The target is elongation factor 1-beta from Archaeoglobus fulgidus.

Target sequence: MGSVMMKIRVMPSDVDVDLNEVLEKIKNIQMEGVEIRDSAIQPIAFGLKAIVLMAVMPDMEGIGDRYIEEIGKIEGVESVEIEDMELL

Starting nanobody, numbered sequentially along the chain: ELQLVESGGGLVQAGGSLTVSCAASGFPLSGSFVGWSRQAPGKERELVAAITAGGTTYYADTVKGRFTISRDNAKNTLYLQMNSLKPEDTAMYYCAKDLFTLDSYSWYWGQGTQVTVSG

Predicted starting complex, target first:
């Protein structure tokens, strides 16, 4: 079947969160068919940074929601935002 | 389409208070990182307050303790309560939503509302 590319932003709970550690935990999430194509740690404002991801996964009901939920469980993550979705 | 429409600006005496409002459309404020910037004549635009999707607030040192950012998710409206206003707070105040890509970060702004502090 087809694939979906999702652009995701992960916001930390405060400025002291080590986003490199958070990113490593995101990369270790075990979900079949989910692949991180690219990632960056991006400065925002007030000393705050965020993780931006491009992730590809099967175009299957519920996979995207489960991935977002798994990211949200990681310590130090305040919110997970989907900015764009594209069928591949 | 993203839209941010500011209102509530005006003339106020030093030491006074004023609340400015921003009506947002095209996206939910509750899931967004949004804030307020200002630009005084001859100066660069400065982000003075922001609120995260989770409700955490941030302020520039120049306004800490005097300004309060808040939002009403039911009205999709962002607010900035400004107390103890000083003449140096005179500026055009803009509602802002961040925009990002993997290699860049920027802000989308409304048209602004003028705040003038006299005295």
């Amino acid at each position: 079947m087809g694939s979906v590319m999702m652009k995701i932003r992960v916001m930390p709970s405060d400025v002291d969160v080590d986003l490199n550690e958070v990113l490593e935990k995101i990369k270790n999430i075990q979900m079949e068919g989910v692949e991180i194509r690219d990632s960056a740690i991006q400065p925002i404002a007030f000393g705050l940074k965020a993780i931006v991801l491009m992730a590809v996964m099967p175009d299957m009901e519920g996979i995207g929601d489960r991935y977002i939920e798994e990211i949200g469980k990681i310590e130090g993550v305040e919110s997970v935002e989907i900015e764009d979705m594209e069928l591949l | 389409e993203l839209q941010l429409v500011e209102s509530g600006g005006g003339l106020v005496q030093a030491g006074g208070s004023l609340t400015v409002s921003c009506a947002a459309s095209g996206f939910p404020l509750s899931g967004s990182f949004v804030g307020w910037s200002r630009q005084a004549p001859g100066k660069e635009r400065e982000l003075v307050a922001a609120i995260t999707a989770g409700g955490t607030t941030y302020y520039a040192d120049t306004v800490k303790g005097r300004f309060t950012i808040s939002r009403d998710n039911a009205k999709n409206t962002l607010y900035l309560q400004m107390n103890s206003l000083k003449p140096e707070d005179t500026a055009m105040y803009y509602c802002a939503k961040d925009l990002f890509t993997l290699d860049s970060y920027s802000w989308y702004w409304g048209q602004g509302t003028q705040v003038t502090v006299s005295g």

All structures and effects on binding described here come from computation rather than experiment.

The first step combines A53->R and G55->Y in CDR2 with F100->Q in CDR3. A53 and G55 only graze target S79 and E78, respectively, whereas F100 rests against target R9, V52 and E83. Predicted affinity turns out far lower, and the starting design remains the baseline. The variant cannot be placed reliably on the target. Losing the aromatic ring may be responsible, but so may the added bulk in CDR2.

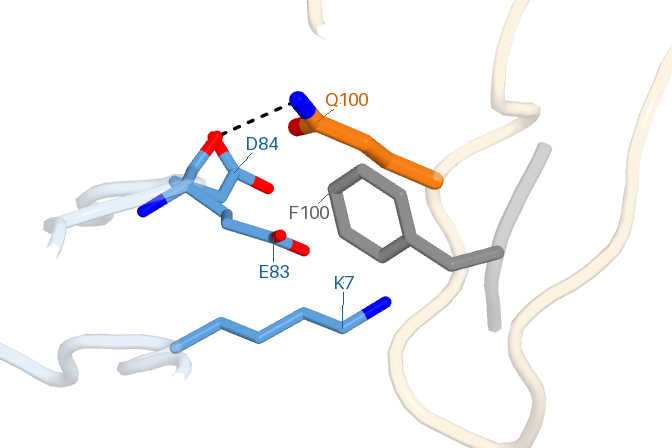
F100->Q near target K7, E83 and D84, with the old binder laid onto the new pose, the old side chain gray, the new one orange and target residues blue. Dashes in these pictures mark polar contacts in a single prediction; the description keeps to bonds found in a majority of the models.

The next step makes S32->N, F100->W and Y105->S. Besides the site of F100, this involves target E81, which S32 brushes from CDR1, and target Q42 and I44, which Y105 covers from CDR3. The modelled grip stays about the same, and the edits are not kept. W100 adds packing with target K7 and I8 and hydrogen bonds to E81 and E83. S105 bonds to the backbone of target P43, while N32 remains peripheral. Gains at position 100 may offset packing lost elsewhere.

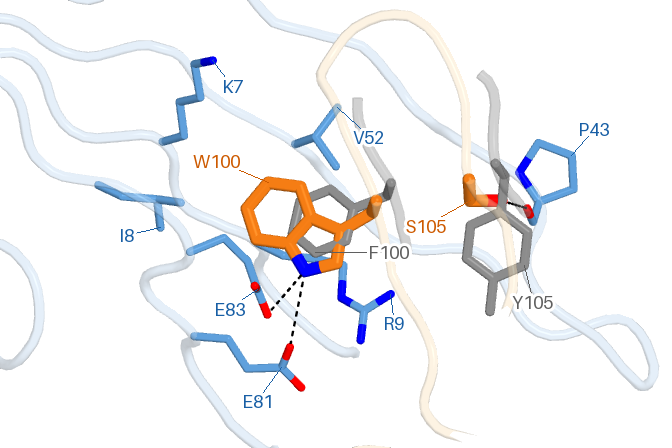
F100->W and Y105->S with target K7, I8, R9, P43, V52, E81 and E83.

L102->H alters a CDR3 leucine that lies against target D38, S39, V52 and M54. Compared with the baseline, predicted binding is weaker, so leucine stays. No dependable pose emerges, but a polar imidazole plausibly suits the nonpolar side chains of target V52 and M54 less well.

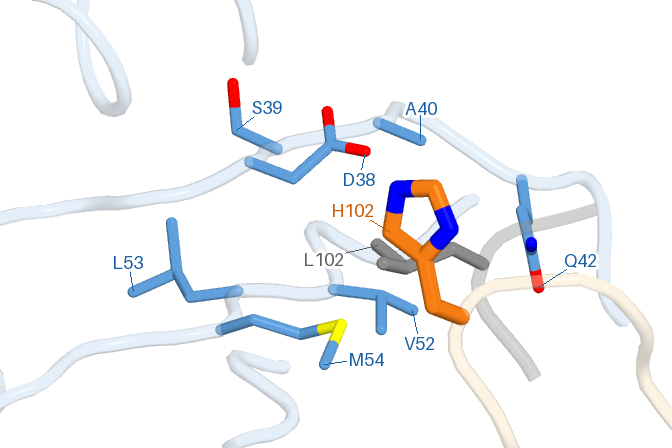
L102->H among target D38, S39, V52 and M54.

L102->V places a smaller, branched residue at that same site. Computed affinity comes out higher, and the variant becomes the baseline. Valine keeps target D38, S39 and V52 but no longer reaches M54. Elsewhere, binder T52 meets target M11, binder A53 meets target E81, and binder K97 forms a salt bridge with target E83, although binder F33 leaves target L48. The compact, nonpolar side chain may let the nanobody settle differently.

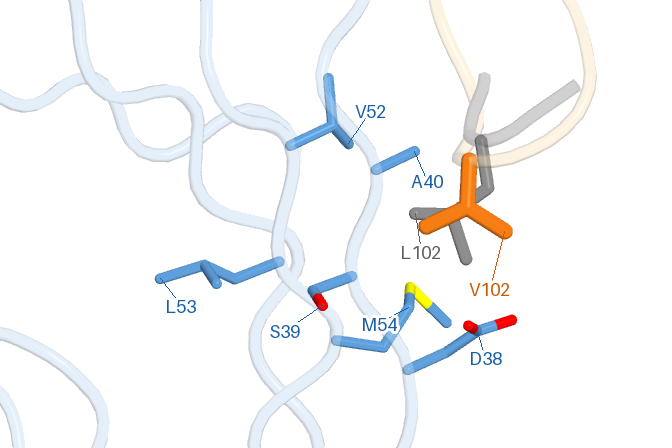
L102->V beside target D38, S39, V52 and M54.

F33->K in CDR1 is then joined by K97->H and T101->V in CDR3. F33 lies on target M11 and I44, K97 pairs with target E83, and the backbone of T101 hydrogen-bonds to target Q42. The predicted grip loosens greatly, and the edits are dropped. Without a credible pose, the cause is uncertain. Putting a charge against a hydrophobic patch and removing a salt-bridging lysine could both be costly.

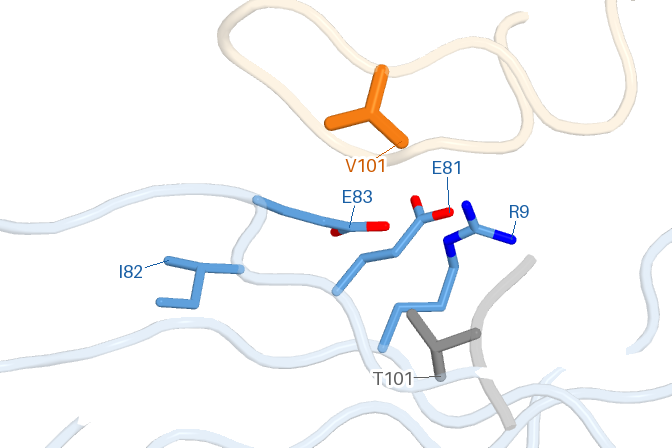
T101->V near target R9, E81, I82 and E83, with the old binder superposed on the new pose.

The following step brings together Y58->F in CDR2, F100->W and V102->Y. In the baseline, Y58 contacts target F46 and L48; F100 contacts target K7, R9, V52 and E83; and V102 contacts target D38, S39 and V52. Against that design, modelled binding is stronger, and all three edits are carried forward.

F58 now also reaches target V15. W100 spreads across target I8, R9, V52 and E81 through E83, hydrogen-bonding to E81. Y102 extends to target L53 and M54 and hydrogen-bonds to target D38, the backbone of S39 and, through its own backbone, E83. Large rings bearing polar groups appear to suit these strands of mixed character, although no single edit can be credited.

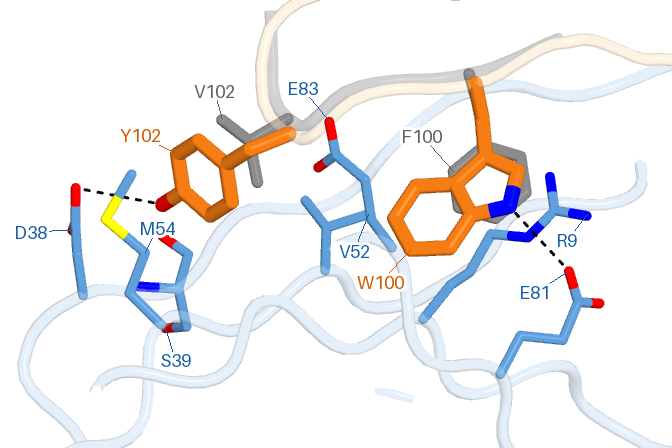
V102->Y and F100->W with target R9, D38, S39, V52, M54, E81 and E83, the old binder overlaid on the new pose.

Next come T56->Y in CDR2 and T101->N and S104->Y in CDR3. T56 hydrogen-bonds to the backbone of target S13. T101 and S104 bond to target Q42 through their own backbones, and T101 also touches target E83. Predicted affinity turns out lower, leaving the baseline in place. Y56 lies against target D14 instead of bonding to S13. The bonds to Q42 survive, but binder Y102 loses its hold on target S39 and E83, suggesting that the larger residues shift CDR3.

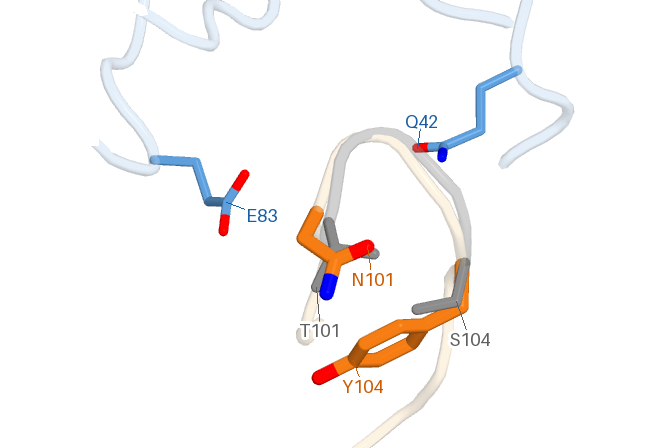
T101->N and S104->Y beside target Q42 and E83.

The binder is then altered by A53->Y, W100->V and T101->R. A53 scarcely reaches target E78, W100 covers the broad patch around target R9 and E81, and T101 engages target Q42 and E83. The computed grip is much looser, and the edits are discarded. No trustworthy pose is available. Valine is probably too small to replace the indole, though either accompanying edit could also interfere.

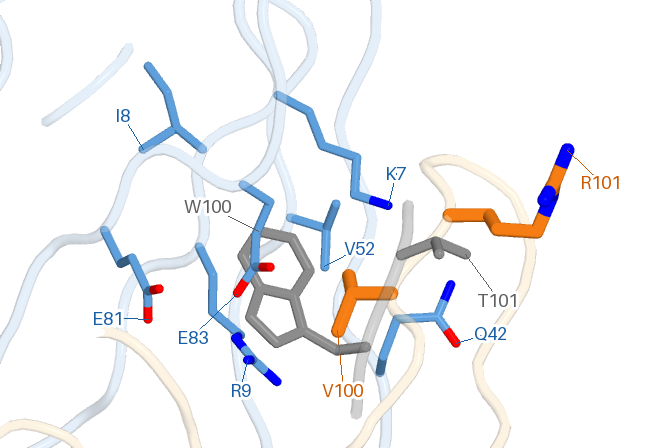
W100->V and T101->R with target R9, Q42, V52, E81 and E83.

D98->N, made alone, neutralizes the CDR3 aspartate that forms a salt bridge with target R9. Relative to the baseline, predicted binding is weaker, and the edit is not adopted in this step. N98 still hydrogen-bonds to R9. The lost charge pairing apparently outweighs the new contacts of binder F33 with target M11 and A45, and of binder Y105 with target P43.

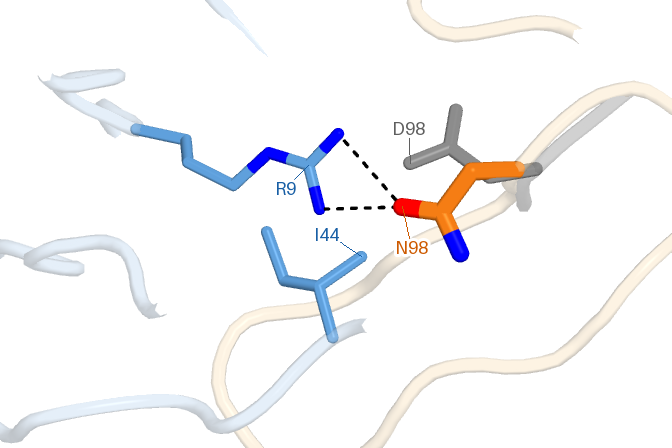
D98->N next to target R9 and I44.

S104->G removes the side chain from a residue whose backbone bonds to target Q42. Expected affinity is essentially unchanged, and the baseline keeps serine. Glycine makes the same bond, although binder Y102 loses its packing against target S39. The serine side chain therefore seems to contribute little.

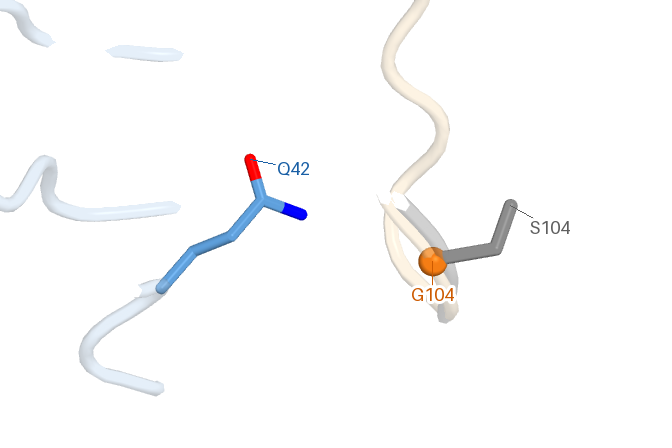
S104->G next to target Q42.

F58->N, Y102->F and Y105->T each replace an aromatic residue. F58 sits against target V15, F46 and L48; Y102 spans the site around target D38 and V52; and Y105 covers target Q42 and I44. The modelled grip slackens sharply, so the baseline stands. N58 retains only target F46, and T105 only target Q42. F102 preserves the packing but exchanges tyrosine's hydrogen bonds for a backbone bond to Q42, while binder S104 loses its own. Both reduced nonpolar coverage and the missing hydroxyl at 102 may contribute.

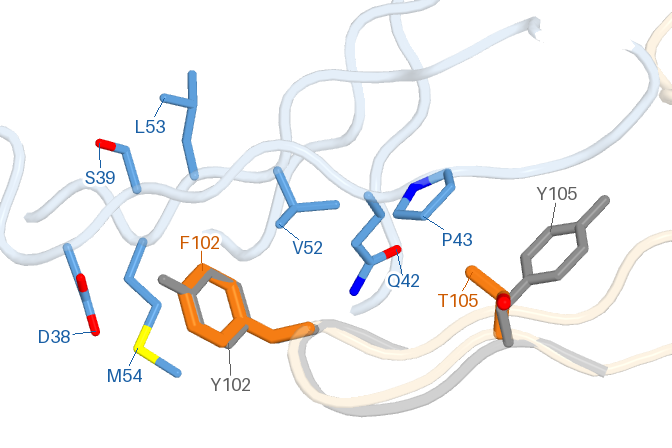
Y102->F and Y105->T with target D38, S39, Q42, P43, V52 and M54.

Another step combines A53->T, F58->V and Y105->S. A53 is at the fringe of target E78, while F58 and Y105 occupy the sites just described. Against the baseline, predicted binding is far weaker, and none of the edits is retained. T53 gains hydrogen bonds to E78, but V58 loses target V15 and L48, S105 hardly reaches target Q42, and binder T101 no longer bonds to it. As with asparagine, the absence of a ring at position 58 is a plausible cause.

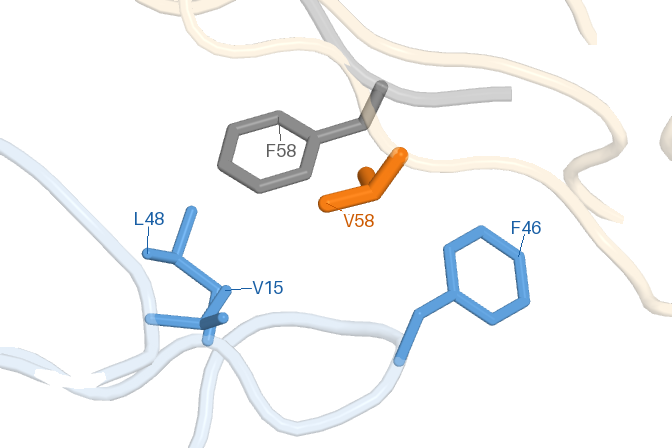
F58->V facing target V15, F46 and L48.

A50->M and Y59->L in CDR2 are tried with W100->Y. A50 sits against target F46, which Y59 only skims, and W100 lies across the target strands carrying R9, V52 and E81. Computed affinity turns out far lower, and the baseline is unchanged. The variant has no reliable placement to explain this. Methionine might crowd F46, or tyrosine might fail to reproduce the fit of tryptophan.

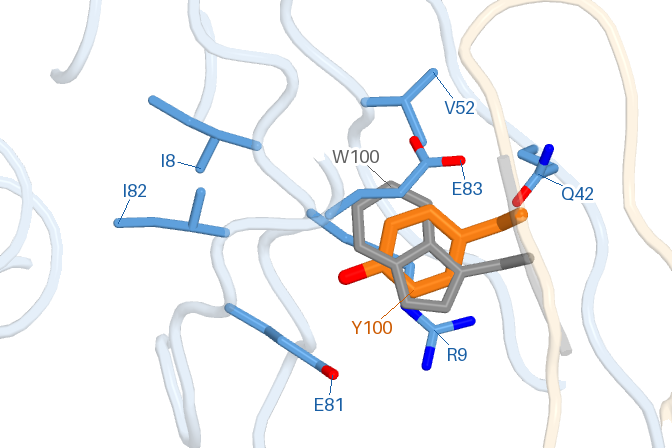
W100->Y among target I8, R9, V52, E81, I82 and E83.

The binder next receives T56->K, D98->N and Y105->S. T56 bonds to the backbone of target S13, D98 pairs with target R9, and Y105 rests on target Q42 and I44. The predicted grip tightens, and this variant becomes the baseline. K56 lies against target D14 and forms a salt bridge with it, N98 hydrogen-bonds to R9, and S105 touches Q42. Because D98->N is unfavorable alone and S105 gives up I44, the new charge pair is an attractive explanation, but its effect is not isolated.

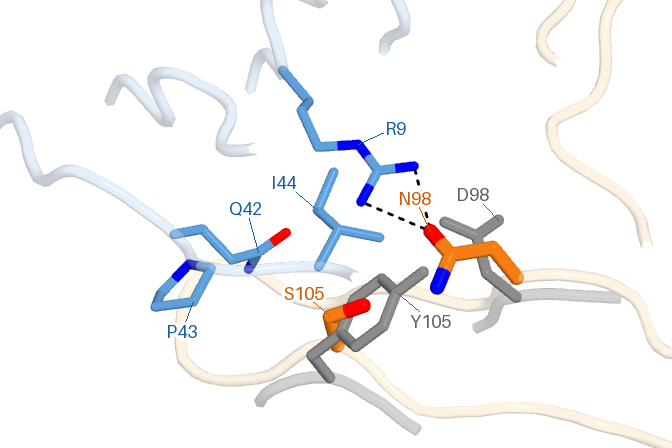
Y105->S and D98->N with target R9, Q42, P43 and I44.

This design is the best overall. It carries T56->K, Y58->F, D98->N, F100->W, L102->Y and Y105->S and is predicted to bind far more strongly than the starting nanobody, with moderate confidence in the modelled interface.

Final sequence: ELQLVESGGGLVQAGGSLTVSCAASGFPLSGSFVGWSRQAPGKERELVAAITAGGKTFYADTVKGRFTISRDNAKNTLYLQMNSLKPEDTAMYYCAKNLWTYDSSSWYWGQGTQVTVSG

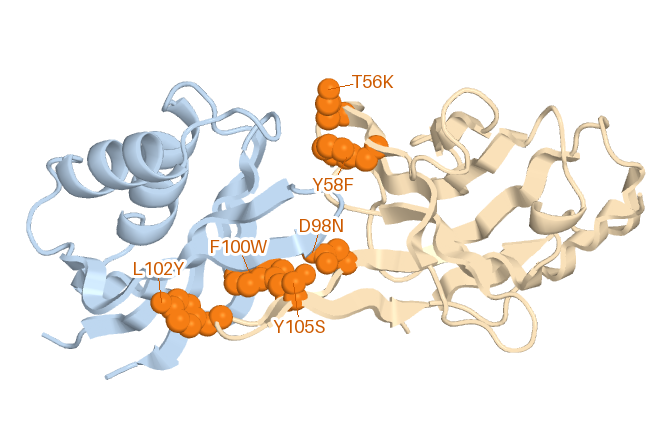
The whole final complex, with the target pale blue, the binder pale orange and side chains that differ from the start as orange spheres.

The predictions favor a binder whose CDR3 covers the target's strands with aromatic residues that also form hydrogen bonds: tryptophan at 100 over target R9, V52 and E81, and tyrosine at 102 between target D38 and M54. These succeed as part of a combination, while valine at 102 improves on leucine by itself. Around the target's loops, the favored arrangement has a ring at binder position 58 against target V15, F46 and L48, and a lysine at 56 facing target D14.

The favored designs also retain binder F33 near target M11 and I44, binder L47 and A50 against target F46, and backbone bonds from positions 101 and 104 to target Q42. In the best design, binder T52 and G54 hydrogen-bond to target E78. Position 104 tolerates glycine, and 105 can do without its ring. The predictions disfavor histidine at 102 and neutralizing D98 on its own. Less certainly, since these edits occur only in combinations, they argue against nonaromatic residues at 58 or 100, a charge at 33, and extra bulk at 50, 53 or 101.